Researcher: The target is a bacterial MerR family transcriptional regulator. Where does the nanobody sit on it?

Modeller: Along a mostly helical surface. Every structure and outcome here is a computed prediction, not a laboratory measurement.

Researcher: The target sequence is: MSNDSVKNQPESKTDSQNTAPADDAGVYVISVAAEISGMHPQTLRQYDKLGLVSPSRTEGRNRRYSLRDIALLRAVQKLVGEGINHAGIKRIIELESAMANLSVEVAQLRIEVDALLKENPPKGLATRRKGEVIVYKQEK

The starting nanobody, numbered sequentially rather than by an antibody scheme, is: EVQLVESGGGLVQTGDSLRLSCAASGSDVDINVMAWFRQAPGKQRELVARVLRFGPPNYADFAKVRFTISRDTAKQTVYLQMSSLRPEDTAVYYCAVFDYNGLYWGQGTQVTVSS

Co-folded model of the target and the binder:
């Protein structure tokens, strides 16, 4: 009797485990990812081809979707439901990524500026405002 | 106001693994980026890893092989799984969160790796 379903259910592991899988670890085969996201597997393949949601591949070249990929599939599906075409959705995701990267870069630059100011404190308070220099306070 | 609670730090030996977590609360908007920074004694705070809401994670060079960042959007929690820890990983580890309103820092959790 070897007719076992290959219905992969992610184990309902507690998230208190020390070895929780990374959000980007590819765990789910395409059929399971499609079922979870409420989409057809062919749509998932199309999204991969378009570069909207690109899962990792095993050594056998099988697509493996991560929890992050599934969240992205759901977000893409929501945007499609709002009437945004695939090119628009791709642009939105790219812009969100660019904004996120800029936010991190700003944080890193603030850290650099704070370190330099500690070594060479300015004389007095910065009095230039509006249109020239922004005075930054150190974040805790 | 966003509040961040880090946990999971401690004293471990070289080669050990440790998992940091940081839970964010008080934000009614989606969090755009969750990140881990660290600050070793006498050094500047530096980025370890970041994970975007919908983009791929990104790592500093020293972290690419040994550390894994992940997030659980439902819990608004970010994790840092650290493996093969070395004494140079000794630092205060800070959670950082960027929502559309600003940048928020946790208070930090100490990680000490004995040789």
């Amino acid at each position: 009797m070897s007719n076992d379903s290959v219905k992969n259910q992610p184990e309902s592991k507690t998230d208190s485990q020390n070895t929780a899988p990374a959000d980007d670890a590819g765990v789910y085969v395409i059929s399971v990812a499609a079922e979870i996201s409420g989409m057809h597997p062919q749509t998932l393949r199309q999204y991969d081809k378009l570069g909207l949601v690109s899962p990792s591949r095993t050594e056998g070249r099988n697509r493996r979707y991560s929890l992050r990929d599934i969240a992205l599939l759901r977000a893409v599906q929501k945007l499609v439901g709002e009437g945004i075409n695939h090119a628009g959705i791709k642009r939105i995701i790219e812009l969100e990524s660019a904004m996120a990267n800029l936010s991190v870069e700003v944080a890193q630059l603030r850290i650099e500026v704070d370190a330099l100011l500690k070594e060479n404190p300015p004389k007095g308070l910065a009095t230039r405002r509006k249109g020239e220099v922004i005075v930054y306070k150190q974040e805790k | 106001e966003v509040q961040l609670v880090e946990s999971g730090g401690g004293l471990v030996q070289t080669g050990d693994s440790l998992r940091l977590s940081c839970a964010a609360s008080g934000s009614d908007v989606d969090i755009n980026v969750m990140a881990w920074f660290r600050q070793a004694p006498g050094k500047q705070r530096e980025l370890v890893a970041r994970v975007l809401r919908f983009g791929p994670p990104n790592y500093a060079d020293f972290a690419k092989v040994r550390f894994t960042i992940s997030r659980d959007t439902a819990k608004q929690t970010v994790y840092l799984q650290m493996s093969s820890l070395r004494p140079e990983d000794t630092a205060v580890y800070y959670c950082a969160v960027f929502d559309y309103n600003g940048l928020y820092w946790g208070q930090g959790t100490q990680v000490t790796v004995s040789s």

The first trial pairs G55A in CDR2 with F98T in CDR3. Gly55 makes a backbone hydrogen bond to target Arg68, and Phe98 rests against target Ser103, Val104 and Ala107. Is the binder improved?

Modeller: It appears not; predicted binding hardly changes, so the start remains the incumbent, our best design so far. Ala55 keeps the backbone bond, Thr98 reaches only Ser103, and binder Arg53 loses its salt bridge to target Glu96.

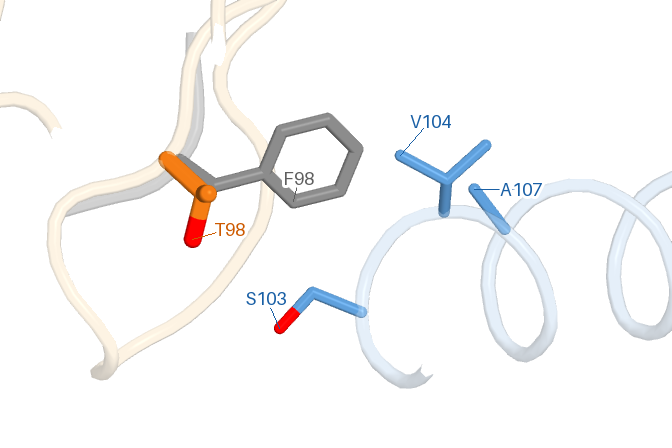
F98T beside target Ser103, Val104 and Ala107, with the old side chain gray, the new one orange and target residues blue. Throughout, dashed lines are the polar contacts of just the one model drawn; the discussion ignores those that don't recur across predictions.

Researcher: Next come V33A in CDR1 and L52R, R53L and G55L in CDR2. Val33 and Leu52 touch target Ala100, Leu52 also meets Ser97, Arg53 pairs with Glu96, and Gly55 bonds to Arg68. What is the impact?

Modeller: Strongly negative, the prediction suggests. No reliable arrangement of the complex emerges, so the cause is unclear.

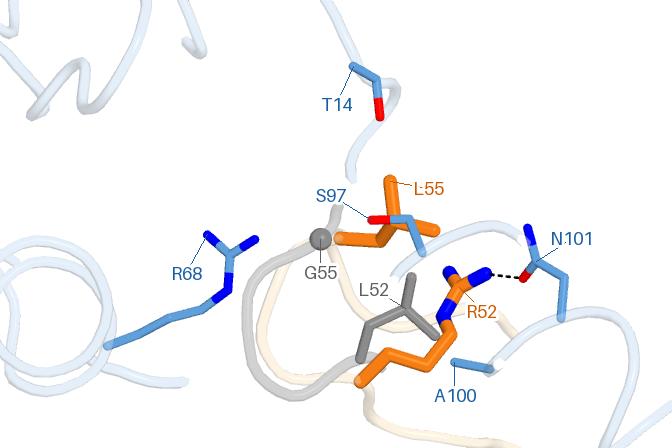
L52R and G55L near target Arg68, Ser97, Ala100 and Asn101.

Researcher: F98L alone replaces the ring lying against target Ser103, Val104 and Ala107. Does it leave binding unchanged?

Modeller: No, predicted binding goes down, and the binder's placement is uncertain. Lost bulk alone seems a poor explanation, since the smaller threonine is tolerated alongside G55A.

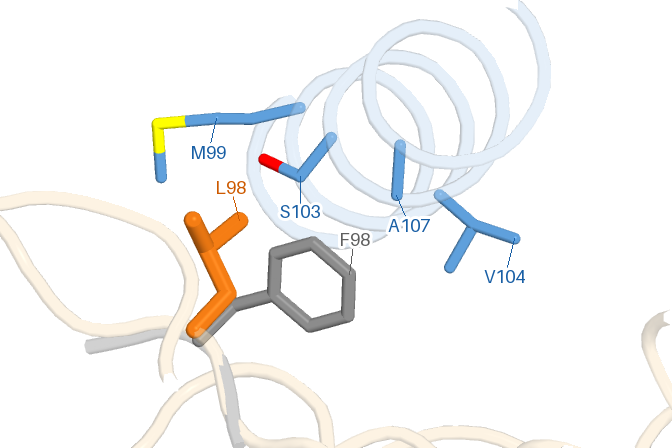
F98L laid onto the earlier pose, near target Met99, Ser103, Val104 and Ala107.

Researcher: R53H and Y100L alter the salt bridge to target Glu96 and a CDR3 contact with target Met99. Does this variant hold on more tightly?

Modeller: Seemingly not; its predicted grip loosens. Its contacts are too uncertain to explain why, and neither substitution is isolated.

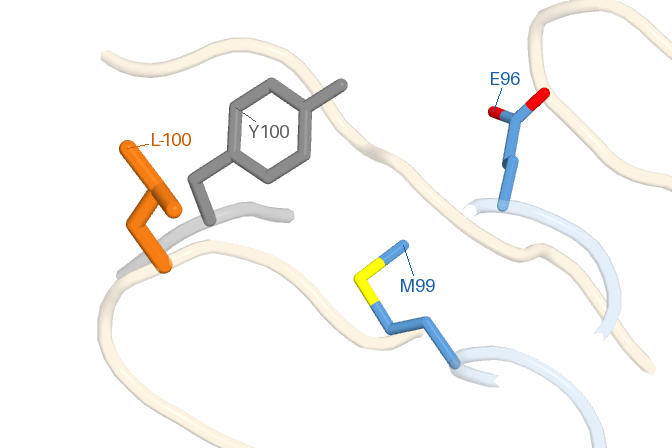
Y100L beside target Glu96 and Met99.

Researcher: In CDR3, Leu103 touches target Ala107. Would L103F bind more weakly than the incumbent, or more strongly?

Modeller: More strongly, by prediction, so it becomes the incumbent. Phe103 covers target Ser103 and Ala107, and the broader ring probably fits the helix surface better. The binder also shifts, adding hydrogen bonds from Asn32 to target Glu96 and, through backbone, from Phe54 to target Ser97.

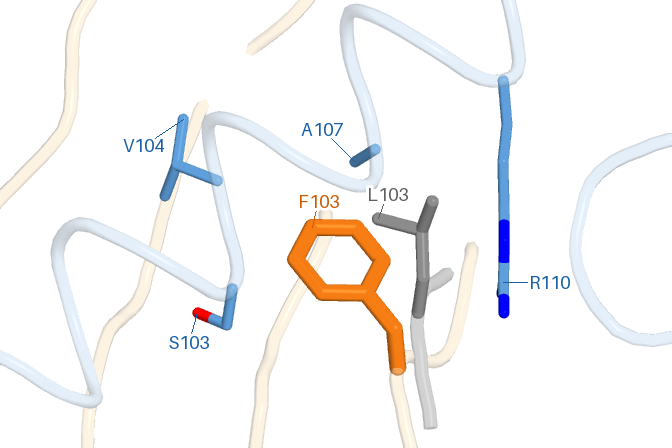
L103F near target Ser103, Val104, Ala107 and Arg110.

Researcher: Consider V33S, R50F, R53N and F54W. Val33 and CDR2's Arg50 touch target Val104, Arg50 bonds to Asn101, and Arg53 pairs with Glu96. Phe54 lies against target Leu72, Ala75, Ile93 and Glu96. Is the binder improved?

Modeller: It appears not; predicted binding worsens greatly. Phe50 and Trp54 still make nonpolar contacts, but Ser33 disengages, Asn53 only grazes target Ala71, and the Asn101 bond disappears. Binder Asn32 loses hydrogen bonds too, so the combined polar losses may be responsible.

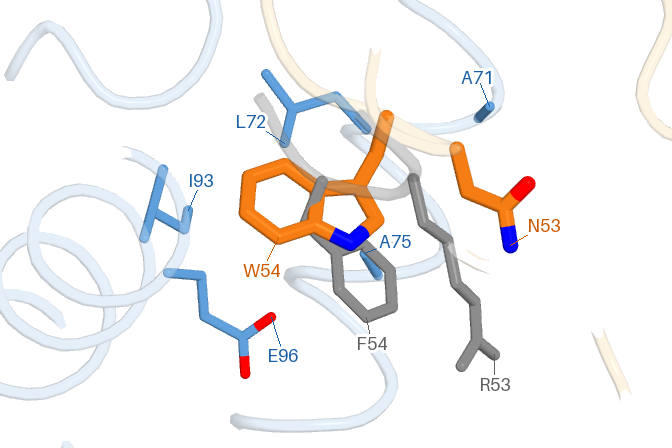
F54W and R53N near target Ala71, Leu72, Ala75, Ile93 and Glu96, with the old binder laid onto the new pose.

Researcher: Pro56 in CDR2 just brushes target Asp24 and Arg68. How would you describe the impact of P56G?

Modeller: Negligible, as modelled. Gly56 skims Arg68. In the shifted complex, binder Asp30 gains a salt bridge to target Lys78 while binder Pro57 leaves Asp24, perhaps an even trade.

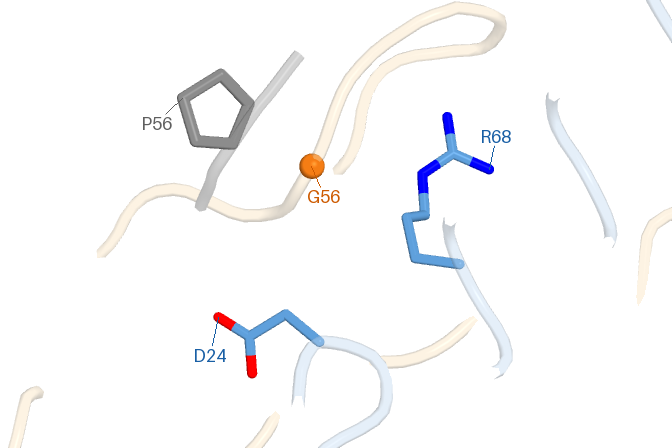
P56G beside target Asp24 and Arg68.

Researcher: In this incumbent, Phe98 touches target Met99 and Ser103. Does F98L leave binding unchanged here?

Modeller: No, computed binding goes down. Leu98 keeps only Ser103, and binder Asn32 loses its hydrogen bonds to target Glu96 and Ala100. Leucine may seat the binder differently, disturbing another loop.

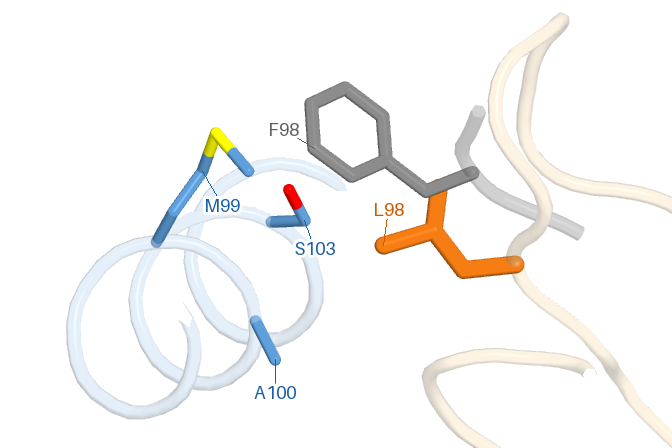
F98L near target Met99, Ala100 and Ser103.

Researcher: Now take N32K, R53N, G55L and Y100E. Asn32, Arg53 and Tyr100 all bond to target Glu96; Asn32 also meets Ala100, Tyr100 touches Met99, and Gly55 grazes Arg68. Is the hold tighter?

Modeller: Seemingly not; the predicted grip stays similar. Glu100 has no lasting partner, but Lys32 reaches target Met99, Leu55 covers Ile93, Glu96 and Ser97, and both Asn53 and Leu55 make backbone bonds to Glu96. These gains may offset the losses.

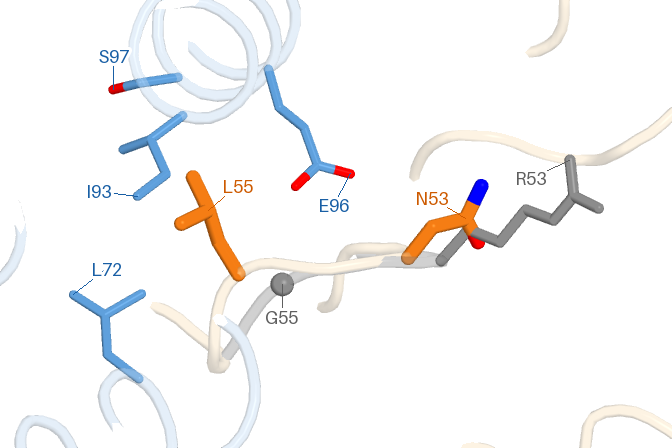
G55L and R53N near target Ile93, Glu96 and Ser97, with the old binder laid onto the new pose.

Researcher: Leu52 touches target Ala100, while Gly55 scarcely reaches Arg68. Would L52I with G55R make binding weaker or stronger?

Modeller: Stronger, the prediction says, and both join the incumbent. Ile52 meets target Ala100 and Asn101, Arg55 hydrogen-bonds to Ser97, and binder Phe54 gains target Ala71. Branched packing or arginine's long polar reach could help, but their effects are not separated.

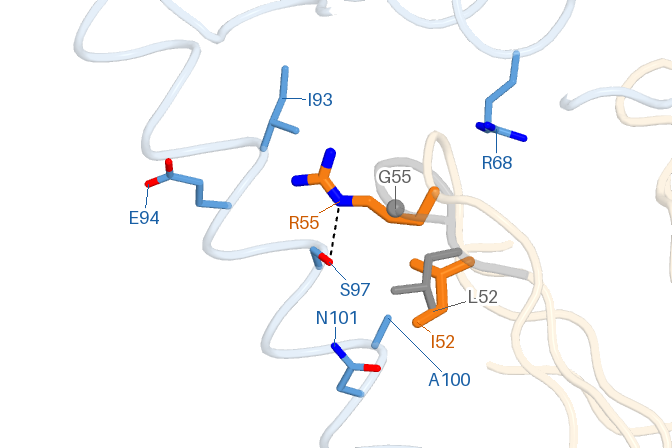
L52I and G55R near target Arg68, Ser97, Ala100 and Asn101.

Researcher: Next are V33P, R55I, N101G and F103Y. Val33 touches target Ala100, Arg55 bonds to Ser97, and Phe103 covers Ser103, Val104 and Ala107. The binder's own Asn101, in CDR3, has no stable partner. Is this an improvement?

Modeller: It appears not; modelled binding worsens. Pro33 moves to target Met99 and Ser103, Ile55 lies along Ile93, Glu96 and Ser97, Tyr103 misses Val104, and Gly101 stays free. Losing the Ser97 bond may contribute, though the whole binder shifts.

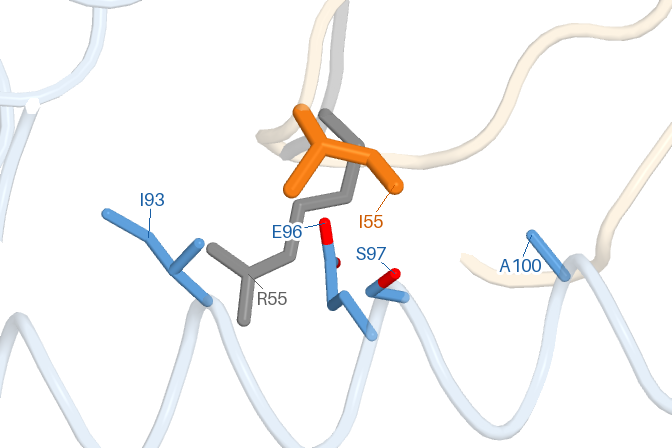
R55I near target Ile93, Glu96, Ser97 and Ala100, with the old binder laid onto the new pose.

Researcher: Phe54 sits against target Ala71, Leu72 and Ala75. What impact does F54M have?

Modeller: A large negative one, by prediction, with no dependable placement for the binder. That nonpolar patch probably suits a rigid, flat ring better than a flexible chain.

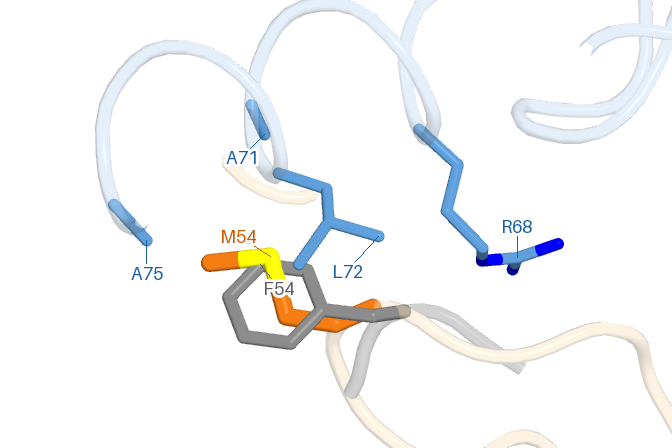
F54M near target Arg68, Ala71, Leu72 and Ala75.

Researcher: Asn32 in CDR1 hydrogen-bonds to the backbone of target Glu96. Does N32V leave binding unchanged?

Modeller: No, predicted binding goes up, making this the incumbent. Val32 nestles against Glu96, and binder Tyr100 gains a hydrogen bond to that glutamate. Valine may fit its carbon atoms without the cost of pulling a polar amide from water.

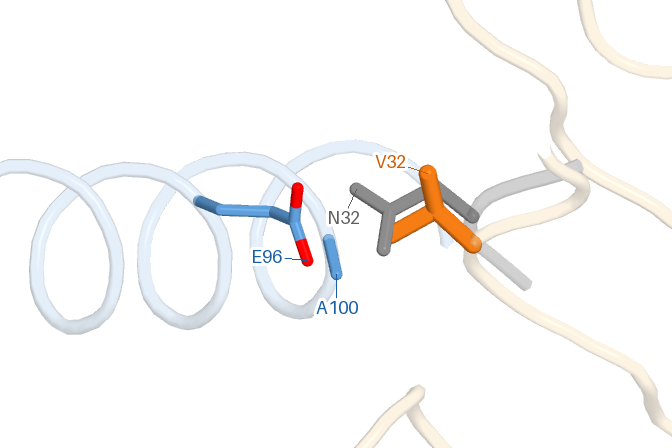
N32V beside target Glu96 and Ala100.

Researcher: Consider I52M, P56T, Y100R and F103L. Ile52 touches target Ala100 and Asn101, Pro56 meets Arg68, Tyr100 engages Glu96 and Met99, and Phe103 spans Ser103, Val104 and Ala107. Does this variant hold on more tightly?

Modeller: Seemingly not; its computed grip loosens sharply, leaving no trustworthy contacts to interpret. F103L undoes an earlier gain, which may be part of the reason.

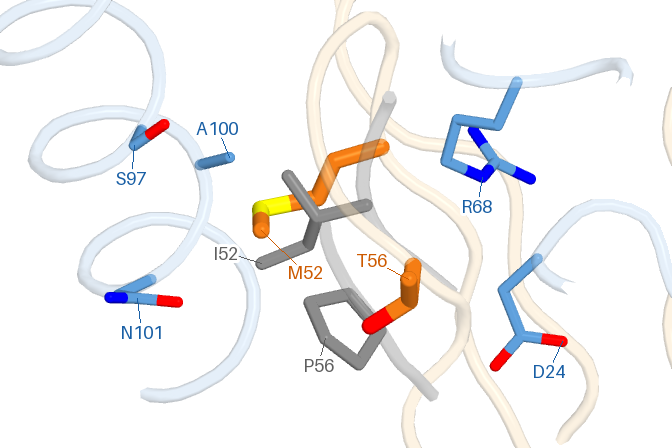
I52M and P56T near target Asp24, Arg68, Ala100 and Asn101.

Researcher: Asp30 in CDR1 has no consistent contact with the target. Would D30S make binding weaker or stronger?

Modeller: Probably neither; the predictions are roughly equal. Ser30 is just as unengaged, which likely explains why removing the charge matters little.

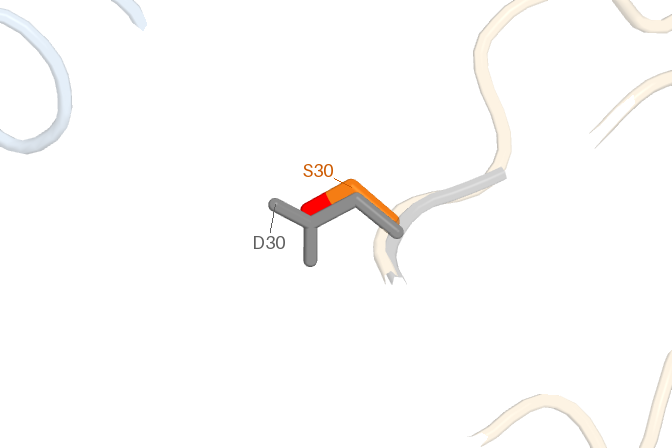
D30S, with no target residue close enough to draw.

Researcher: Now take F54W, R55N, P56Q and Y100K. Phe54 covers target Ala71, Leu72 and Ala75, Arg55 bonds to Ser97, Pro56 touches Arg68, and Tyr100 meets Glu96 and Met99. Is the binder improved?

Modeller: It appears not; predicted binding worsens. Trp54 adds target Ile93 and a bond to Glu96, and Asn55 bonds to Arg68 and Ser97. However, Gln56 only brushes Asp24 and Arg68, and Lys100 finds no steady partner. Those losses, or tryptophan's bulk, may outweigh the new contacts.

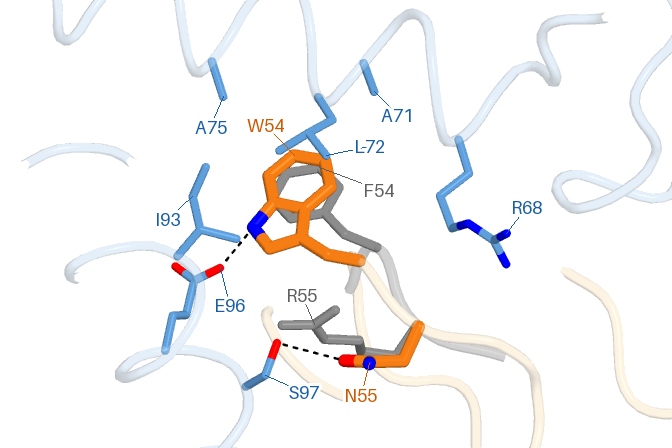
F54W and R55N near target Arg68, Leu72, Ile93, Glu96 and Ser97.

Researcher: Tyr100 lies against target Glu96 and Met99 and hydrogen-bonds to the former. How would you describe the impact of Y100F?

Modeller: Negligible, as computed, so tyrosine stays. Phe100 touches both residues without the hydrogen bond, suggesting that the hydroxyl adds little.

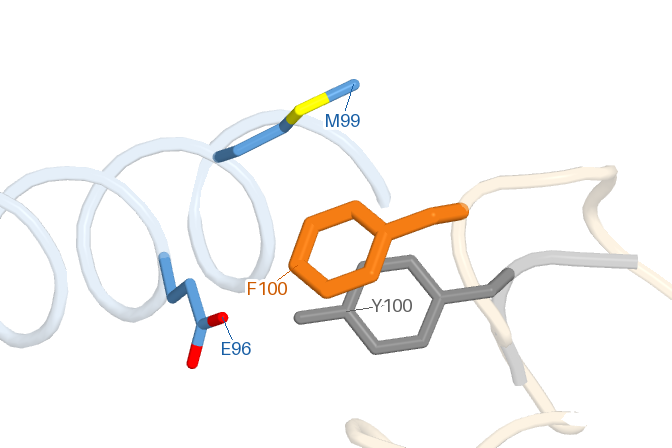
Y100F beside target Glu96 and Met99.

Researcher: Next come R50Y, I52V, P56D and Y100K. Arg50 bonds to target Asn101 and touches Val104, Ile52 meets Ala100 and Asn101, Pro56 rests on Arg68, and Tyr100 engages Glu96 and Met99. Is binding unchanged?

Modeller: No, predicted binding goes up, and all four are carried forward. Tyr50 preserves arginine's contacts, and Val52 touches target Ser97 and Ala100. Asp56 forms a salt bridge with target Arg68, despite the like charge of nearby Asp24, while Lys100 forms one with Glu96 and touches Met99. Charge pairing plausibly helps, but no substitution earns the credit alone, and Y100K also appears in a losing combination.

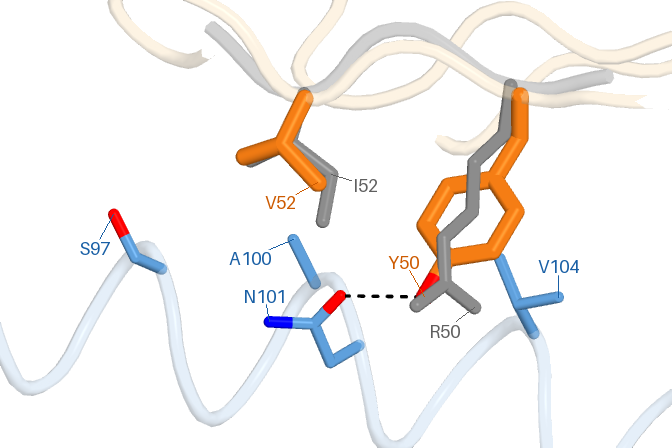
I52V and R50Y near target Ser97, Ala100, Asn101 and Val104.

Researcher: Which design is best overall?

Modeller: That one, predicted to bind far better than the start. It carries N32V, R50Y, L52V, G55R, P56D, Y100K and L103F.

Its sequence is: EVQLVESGGGLVQTGDSLRLSCAASGSDVDIVVMAWFRQAPGKQRELVAYVVRFRDPNYADFAKVRFTISRDTAKQTVYLQMSSLRPEDTAVYYCAVFDKNGFYWGQGTQVTVSS

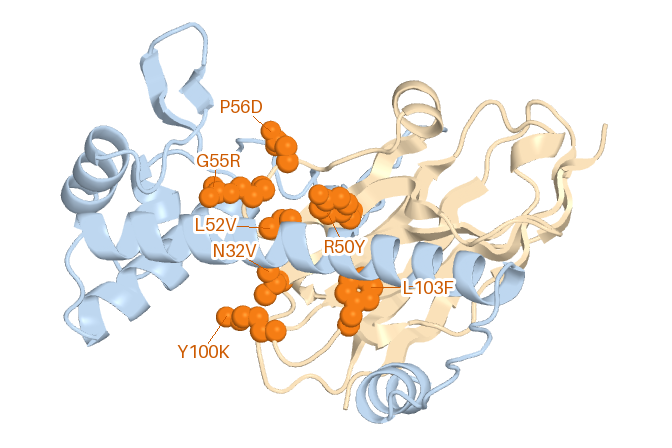
The final complex, with the target pale blue, the binder pale orange and side chains that differ from the start as orange spheres.

Researcher: What does this target want from a binder?

Modeller: The predictions favor nonpolar packing along its helices, with matching charges nearby. Single substitutions give the clearest evidence: phenylalanine at binder position 54 against target Ala71, Leu72 and Ala75, phenylalanine at 103 over Ser103 and Ala107, and valine at 32 beside Glu96. Binder Phe98 covers target Met99 and Ser103, while framework Phe37, Arg45 and Trp105 meet target Ile111 but go untested.

With support only from combinations, they favor a hydrogen-bond donor at binder position 50 for target Asn101, a branched nonpolar residue at 52, and arginine at 55 for Ser97. The same caution applies to an acid at 56 facing target Arg68 and lysine at 100 facing Glu96.

They disfavor methionine at binder position 54 and leucine at 98 or 103, so being nonpolar is not enough at those sites. They also argue against chasing hydrogen bonds for their own sake, since a well-placed nonpolar side chain can do as well or better.